The binder covered a mostly helical surface of a nucleoside 2-deoxyribosyltransferase from an unclassified Aureimonas, where exposed aromatic and polar side chains lie beside loops bearing acidic residues. All structures and outcomes here were computed predictions, not laboratory measurements.

Target sequence: MDRDFAHFPTDADGYIDFSEASRAPAISRVYLSMPETDYGGAFERSVTDEFARRGWNVVSPRAPENEAAHAKEELQFFQALVWSSDALAFVAFADGAVTAETDRAIASAEGADLPLFQIFHDGSGGDVRIVGSHGIVFDQGLSVAETRARVDAIKAGRAS

Starting minibinder: MSELDKEFLEFLKENYPDLYEKFERVFDTENLTAYAVEGFLAHMEKRKPEELEKILKEFKESR

The two are predicted to dock like this:
């Protein structure tokens, strides 16, 4: 039994095969969602560098132009920002859970049929690994309260 | 939200219910802001520009 086009192979980053990818929208603006503890330091710089190597422009909910909307918790602003992007890239905690904010961003991206990418801490040198579709391993979204507890625990560990 | 935005969403709901359903799954339609309509239009312009052009032409003609 021949299978001639019943499935399209993808690469490790989840992009459709080059022949199929010629029909997909170009990816330029990529929404970045990660725990608040991953912003503002070396990890965020490594993510930004990897985006640049891929030709991706970062769309960050924590960018200065979004500060007022973030402070007011303008949910529809960020949902729309996801919808105006080409893809969503996110970081989960080591156990595969995502923050409440990231969970909402993923839901928004799925509603817009956007490609998803997962970013992993490298652990050894500050480089990051970004994978798509079959490499994605996140499991579940945390509640707002569970997210607060995780973030607080991370911050407390750093202060000690 | 402008009156034009409200008219557009009513048009979309009546004439493109499957597309409105995608919008409704993401945005809380009981408390909509202009951001939601702006996000929808930006998404459609980027992903399905010819379909958006048709929808907007039909909307203008319906007014």
């Amino acid at each position: 039994m021949d299978r001639d086009f019943a499935h399209f192979p993808t690469d490790a980053d989840g992009y459709i095969d080059f022949s199929e990818a010629s029909r997909a929208p170009a990816i330029s603006r990529v929404y970045l969602s990660m725990p608040e503890t991953d912003y503002g330091g070396a990890f965020e710089r490594s993510v930004t560098d990897e985006f640049a190597r891929r030709g991706w422009n970062v769309v960050s909910p924590r960018a200065p132009e979004n500060e007022a909307a973030h402070a007011k918790e303008e949910l529809q602003f960020f949902q729309a920002l996801v919808w105006s992007s080409d893809a969503l890239a996110f970081v989960a905690f080591a156990d595969g859970a995502v923050t409440a904010e990231t969970d909402r961003a993923i839901a928004s991206a799925e509603g817009a049929d956007l490609p998803l990418f997962q970013i992993f801490h490298d652990g050894s040198g500050g480089d990051v690994r970004i994978v798509g579709s079959h490499g994605i391993v996140f499991d579940q979204g945390l509640s707002v309260a569970e997210t607060r507890a995780r973030v607080d625990a991370i911050k407390a560990g750093r202060a000690s | 939200m402008s009156e034009l935005d409200k008219e557009f969403l009513e048009f979309l709901k009546e004439n493109y219910p499957d597309l409105y359903e995608k919008f409704e799954r993401v945005f809380d339609t009981e408390n909509l802001t202009a951001y939601a309509v702006e996000g929808f239009l930006a998404h459609m312009e980027k992903r399905k520009p010819e379909e958006l052009e048709k929808i907007l032409k039909e909307f203008k003609e319906s007014r």

Initially, the binder's Val26, Phe27 and His43 surrounded the target's Trp83, while the loop between binder helices 2 and 3 hydrogen-bonded to the target's Gln76. Each round mutated the binder that was best so far, called the parent.

Round 1 changed Ala42 to Ser and Leu52 to Arg. Ala42 had rested against the target's Ser84, and Leu52 had no lasting contact. The variant was predicted to bind less avidly than the parent. Ser42 only grazed Ser84, and although the binder's Phe40 reached the target's Trp83, its Lys46 stopped packing against Asp86. Looser packing at that edge may have been responsible.

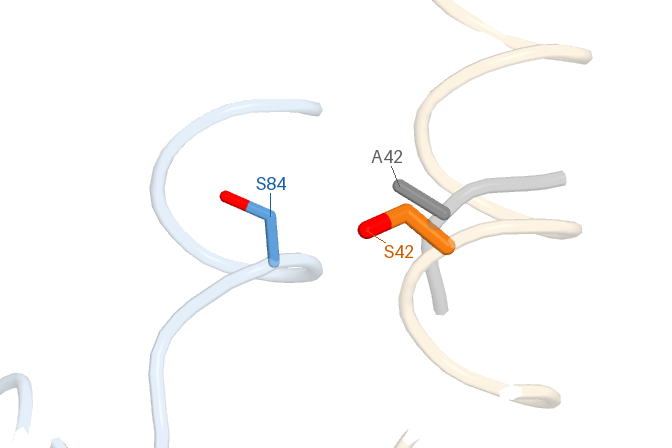
Ala42 to Ser beside Ser84, with the old side chain gray, the new one orange and target residues blue. Each close-up shows one of several predicted models, with close polar atoms joined by dashes; the discussion ignores those that don't recur across predictions.

Round 2 changed Leu32 to Ala, Ala34 to Val and Lys48 to Tyr. Only Leu32 had reached the target, brushing Gln76. Benchmarked against the parent, the variant ranked far lower for predicted binding. It could not be docked reliably, which such sparse contacts did not explain.

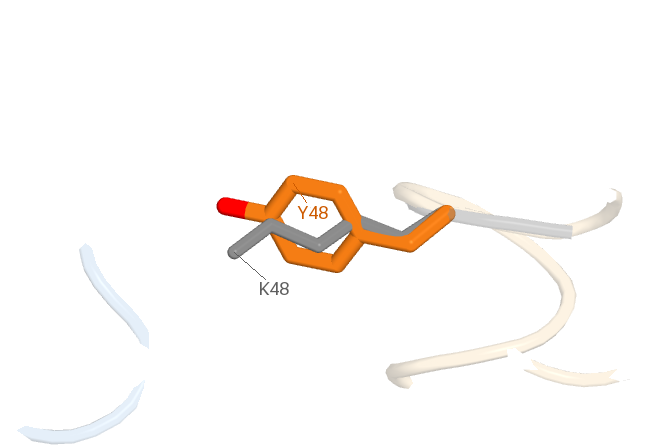
Lys48 to Tyr, overlaid on the parent's pose, with no target residue close enough to draw.

Round 3 changed Lys22 to Met, Leu32 to Ala and Lys46 to Arg. The lysines had formed salt bridges with the target's Asp113 and Asp86, respectively, and Leu32 had brushed Gln76. As modeled, the mutations enhanced binding, and this variant became the parent. Met22 packed against Trp83, and Ala32 still grazed Gln76. Arg46 kept the salt bridge, hydrogen-bonded to the target's Ser28 and lay against its Arg29 despite their like charges. The binder's Arg25 bonded to the Gly111 backbone and Phe40 met Trp83, while Asp28 lost its backbone bond to Gln76. Nonpolar cover for the tryptophan and arginine's broader hydrogen bonding may both have helped.

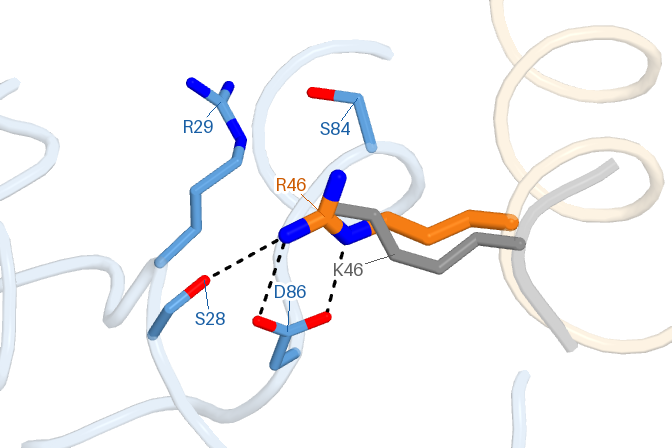
Lys46 to Arg, with the target's Ser28, Arg29, Ser84 and Asp86.

Round 4 changed Phe27 to Trp, Ala32 to Ile and Phe40 to Ser. Phe27 had packed against the target's Gln76, Gln79 and Trp83, Ala32 had grazed Gln76, and Phe40 had touched Trp83. The predicted outcome was a greatly destabilized complex, with no dependable binding geometry. The larger ring may have crowded the interface, while serine removed nonpolar bulk.

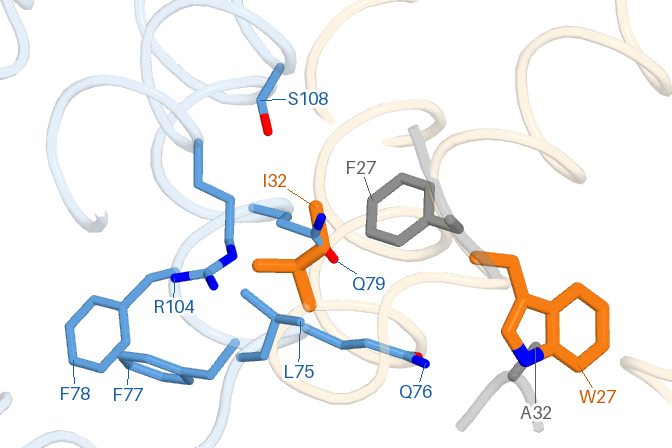
Phe27 to Trp and Ala32 to Ile on the parent's pose, near the target's Gln76, Phe77 and Gln79.

Round 5 changed Met22 to Ile, Ala36 to Leu and Arg46 to Lys. On the target, Met22 had touched Trp83, Ala36 had skimmed Gln76, and Arg46 had engaged Ser28, Arg29 and Asp86. These mutations were expected to render the binder far less potent, and its placement became uncertain. Lys46 had been workable in the starting design, so poor fit of the branched Ile22 or bulkier Leu36 seemed likelier.

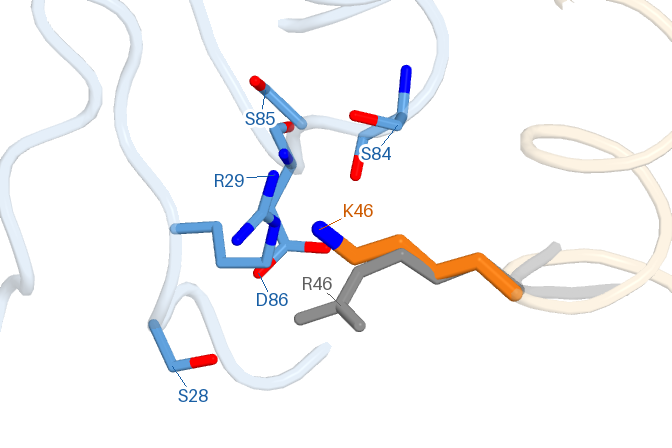
Arg46 to Lys on the parent's pose, near the target's Ser28, Arg29 and Asp86.

Round 6 changed Arg25 to Lys and Ala42 to Ser. Arg25 had bonded to the target's Gly111 backbone, and Ala42 had rested on Ser84. The variant was predicted to bind more avidly and became the parent. Lys25 made no lasting contact, but Ser42 packed against Ser84, and the binder's Arg46 now touched that serine and bonded to its backbone. A snugger fit there may have outweighed the lost bond. Ser42 had also appeared in round 1, so either its effect depended on context or the accompanying mutations decided these outcomes.

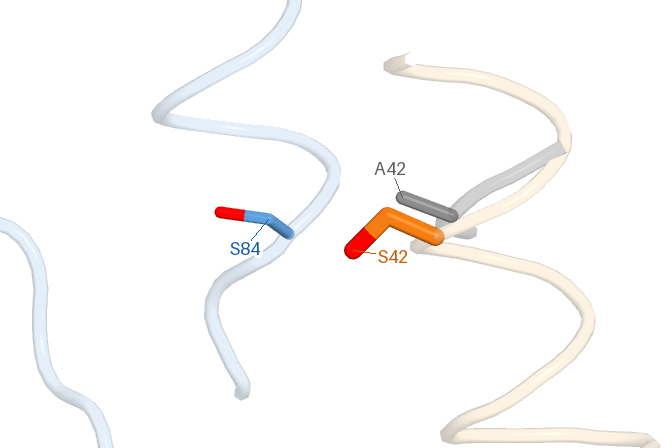
Ala42 to Ser beside the target's Ser84.

Round 7 changed Glu10 to Lys, Tyr16 to Phe and Ala34 to Val, none of which had been in sustained contact with the target. The variant ranked above the parent for predicted binding and replaced it. The new side chains also stayed off the target, and the binder's Phe40 drew back from Trp83, so contacts did not explain the gain. With Ala32 and Val34 both now accepted, Lys48 to Tyr became the main suspect in round 2.

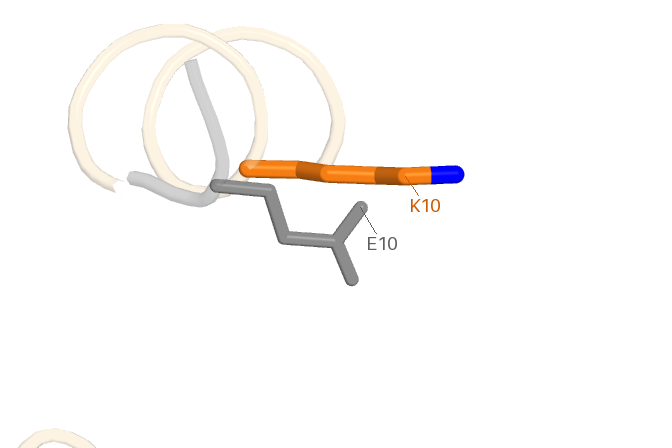
Glu10 to Lys, with no target residue close enough to draw.

Round 8 changed Phe27 to Tyr, Ala36 to Val and Phe40 to Tyr. Phe27 had nestled among the target's Gln76, Gln79, Ala80 and Trp83, while Ala36 skimmed Gln76 and Phe40 skimmed Trp83. In the model, binding was severely impaired, and no reliable arrangement emerged. An added hydroxyl may have been hard to accommodate at the enclosed position 27.

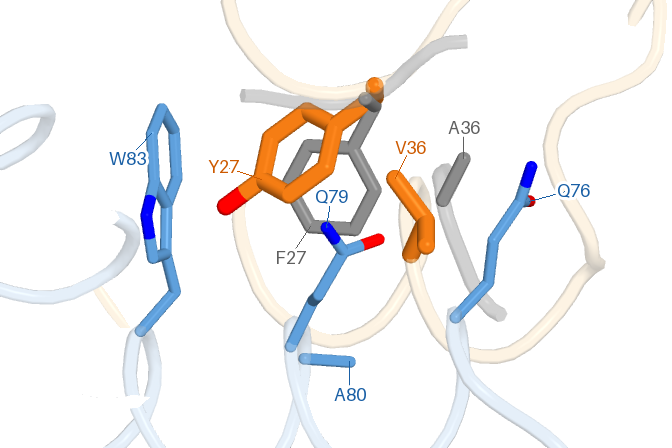
Phe27 to Tyr and Ala36 to Val on the parent's pose, near the target's Gln76, Gln79, Ala80 and Trp83.

Round 9 changed Gly39 to Asn, Glu45 to His and Arg47 to Ile. Gly39 had grazed the target's Ala80 and Trp83, Glu45 had no regular partner, and Arg47 had lain against Pro25 and Leu114. The computed outcome was a much less stable complex of uncertain geometry. Asparagine may have lacked room, and isoleucine may have lacked arginine's reach.

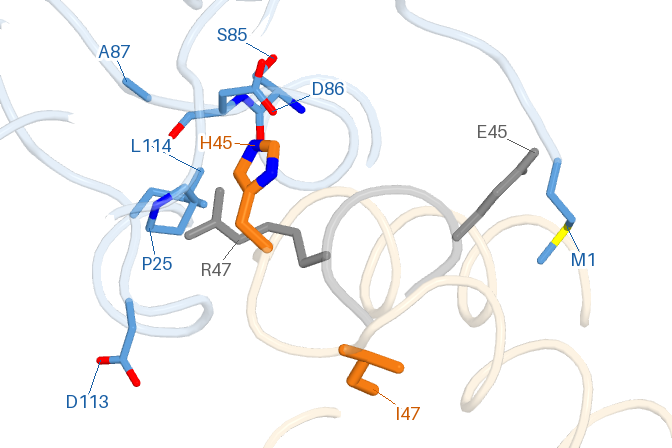
Arg47 to Ile and Glu45 to His on the parent's pose, near the target's Pro25, Asp86 and Leu114.

Round 10 changed Phe27 to Tyr, Thr33 to Leu and Tyr35 to Leu. All three had touched the target's Gln76, Thr33 through two kinds of hydrogen bond; Tyr35 also met Phe77, and Phe27 met Gln79, Ala80 and Trp83. The mutations were predicted to make the binder far less potent, leaving no trustworthy docking. Losing threonine's hydroxyl and an aromatic ring plausibly loosened the hold on Gln76.

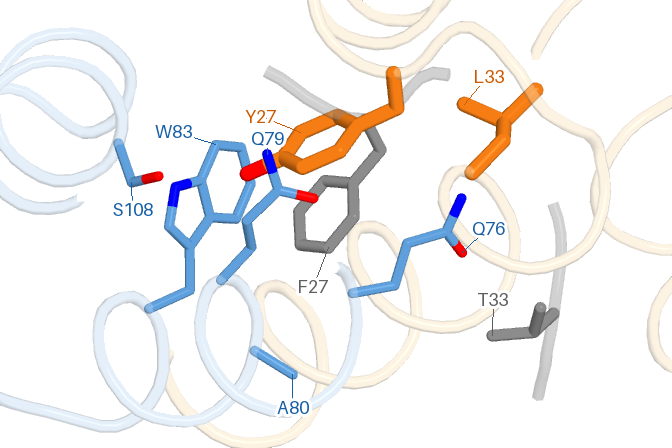
Phe27 to Tyr and Thr33 to Leu on the parent's pose, near the target's Gln76, Gln79 and Trp83.

Round 11 changed His43 to Phe and Arg47 to Glu. His43 had packed against the target's Trp83 and Ala112, and Arg47 against Pro25 and Leu114. The variant was expected to bind much less avidly, and could not be positioned with confidence. Glutamate may have been repelled by the target's Asp86 and Asp113, while phenylalanine was larger and less polar than histidine.

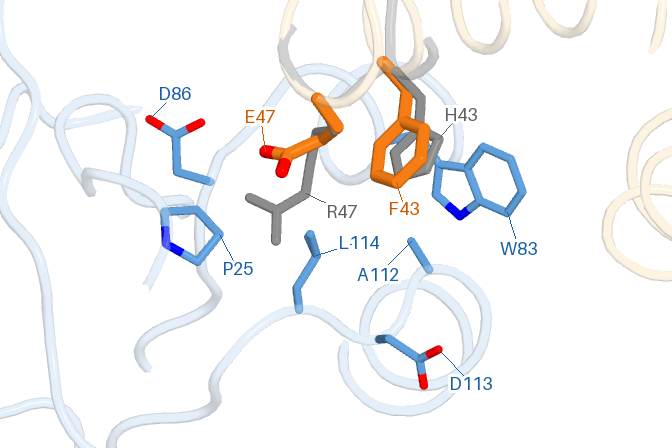
Arg47 to Glu and His43 to Phe on the parent's pose, near the target's Trp83, Asp86, Asp113 and Leu114.

Round 12 changed Gly39 to Ala, His43 to Lys and Arg46 to Glu. On the target, Gly39 had grazed Ala80 and Trp83, His43 had met Trp83 and Ala112, and Arg46 had engaged Arg29, Ser84 and Asp86. Against the parent, predicted binding ranked far lower, without a credible complex. Charge reversal probably turned the Asp86 salt bridge into repulsion, though the other mutations could have contributed.

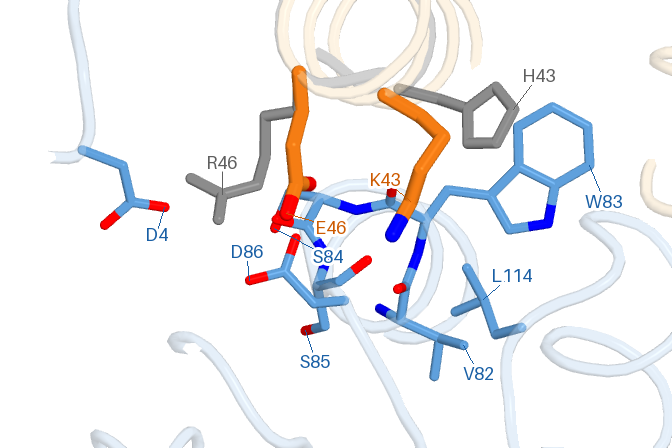
His43 to Lys and Arg46 to Glu on the parent's pose, near the target's Trp83, Ser84 and Asp86.

Round 13 changed Phe27 to Tyr, Asn31 to Arg and Leu52 to Phe. Phe27 had occupied its niche beside the target's Trp83, Asn31 had made a backbone bond to Gln76, and Leu52 had no lasting contact. Modeled binding was badly impaired, with the docking unresolved. Tyr27 recurring in these setbacks made it suspect, although arginine might also have reshaped the loop.

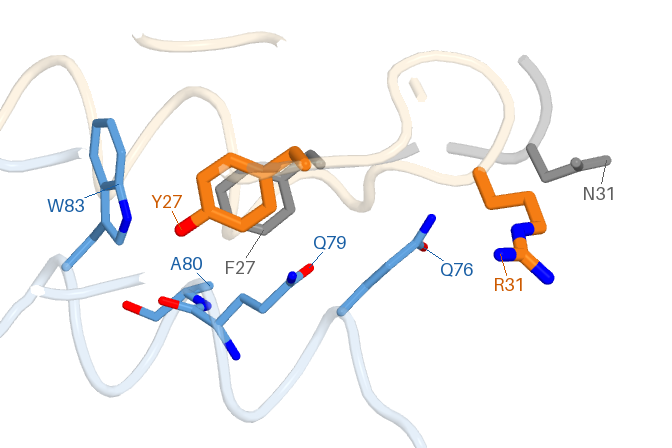
Phe27 to Tyr and Asn31 to Arg, with the target's Gln76, Gln79, Ala80 and Trp83.

Round 14 changed Phe27 to Arg and His43 to Thr, both residues having flanked the target's Trp83. The predicted result was strong destabilization, with no convincing placement. Removing both rings likely stripped away packing, and arginine brought charge to an uncharged patch.

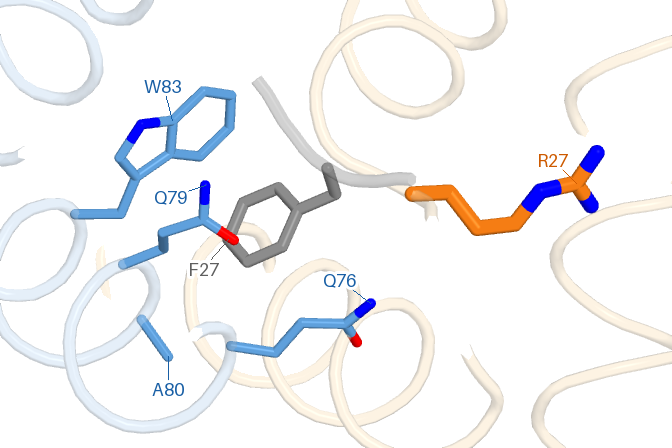
Phe27 to Arg on the parent's pose, near the target's Gln76, Gln79, Ala80 and Trp83.

Round 15 changed Val26 to Ile and Glu45 to Asp. Val26 had made a backbone bond to the target's Gln79 and packed against Gln79, Trp83, Ser108 and Gly111; Glu45 had no regular partner. The mutations were expected to leave the binder much less potent, and its position was indeterminate. One extra carbon may have overfilled the hollow, or aspartate may have weakened helix 3.

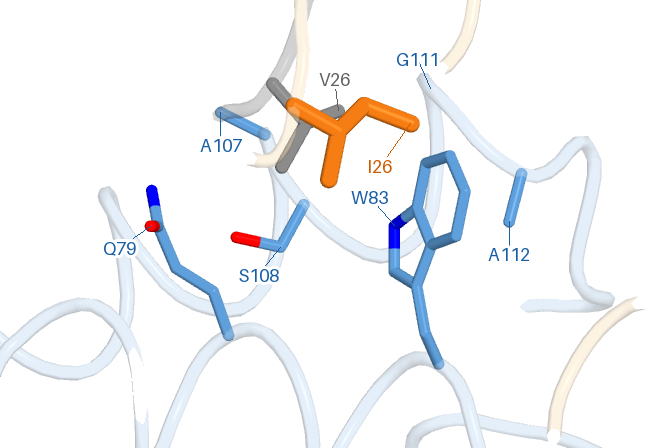
Val26 to Ile on the parent's pose, near the target's Gln79, Trp83, Ser108 and Gly111.

Round 16 changed Val26 to Ala and Glu45 to Arg. Again, Val26 had filled the hollow beside the target's Trp83, and Glu45 had lacked lasting contact. The variant was predicted to bind far less avidly, with no reliable fit. Alanine may have underfilled a site sized for valine, but Glu45 changed in both tests and could not be excluded as the cause.

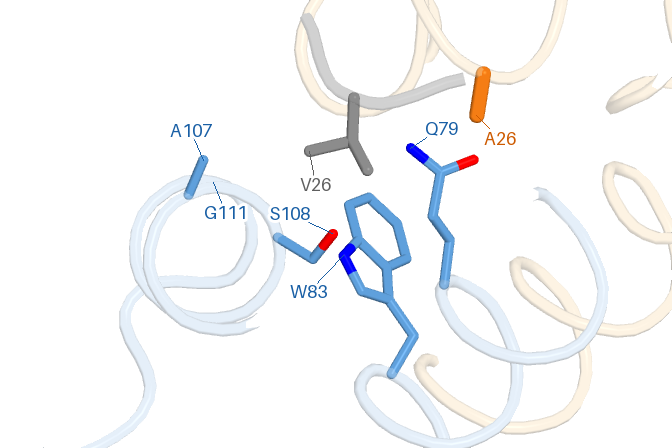
Val26 to Ala on the parent's pose, near the target's Gln79, Trp83, Ser108 and Gly111.

The best design came from round 7, with a confidently modeled interface and far better predicted binding than the start. It carried Lys10, Phe16, Met22, Lys25, Ala32, Val34, Ser42 and Arg46.

Final sequence: MSELDKEFLKFLKENFPDLYEMFEKVFDTENATVYAVEGFLSHMERRKPEELEKILKEFKESR

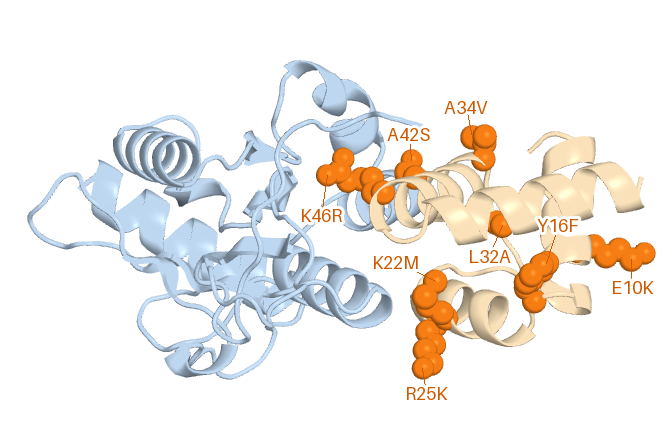
The final complex, with the target pale blue, the binder pale orange and side chains differing from the start as orange spheres.

The predictions favored close packing around the target's Trp83, supplied by the binder's nonpolar Met22, Phe23, Val26 and Phe27 and the ring of His43. At one edge, they favored loop hydrogen bonds from Asn31 and Thr33 to the target's Gln76, with aromatic Tyr35 against Phe77. At the other, they favored a small residue at 42 against the target's Ser84, Arg46 paired with Asp86, and the long Arg47 across Pro25 and Leu114. Because mutations always came in groups, individual preferences remained inferences. The predictions argued against resizing Val26, putting larger or more polar groups at 27, replacing His43, adding bulk at Ala36 or Gly39, and placing acidic side chains at 46 or 47.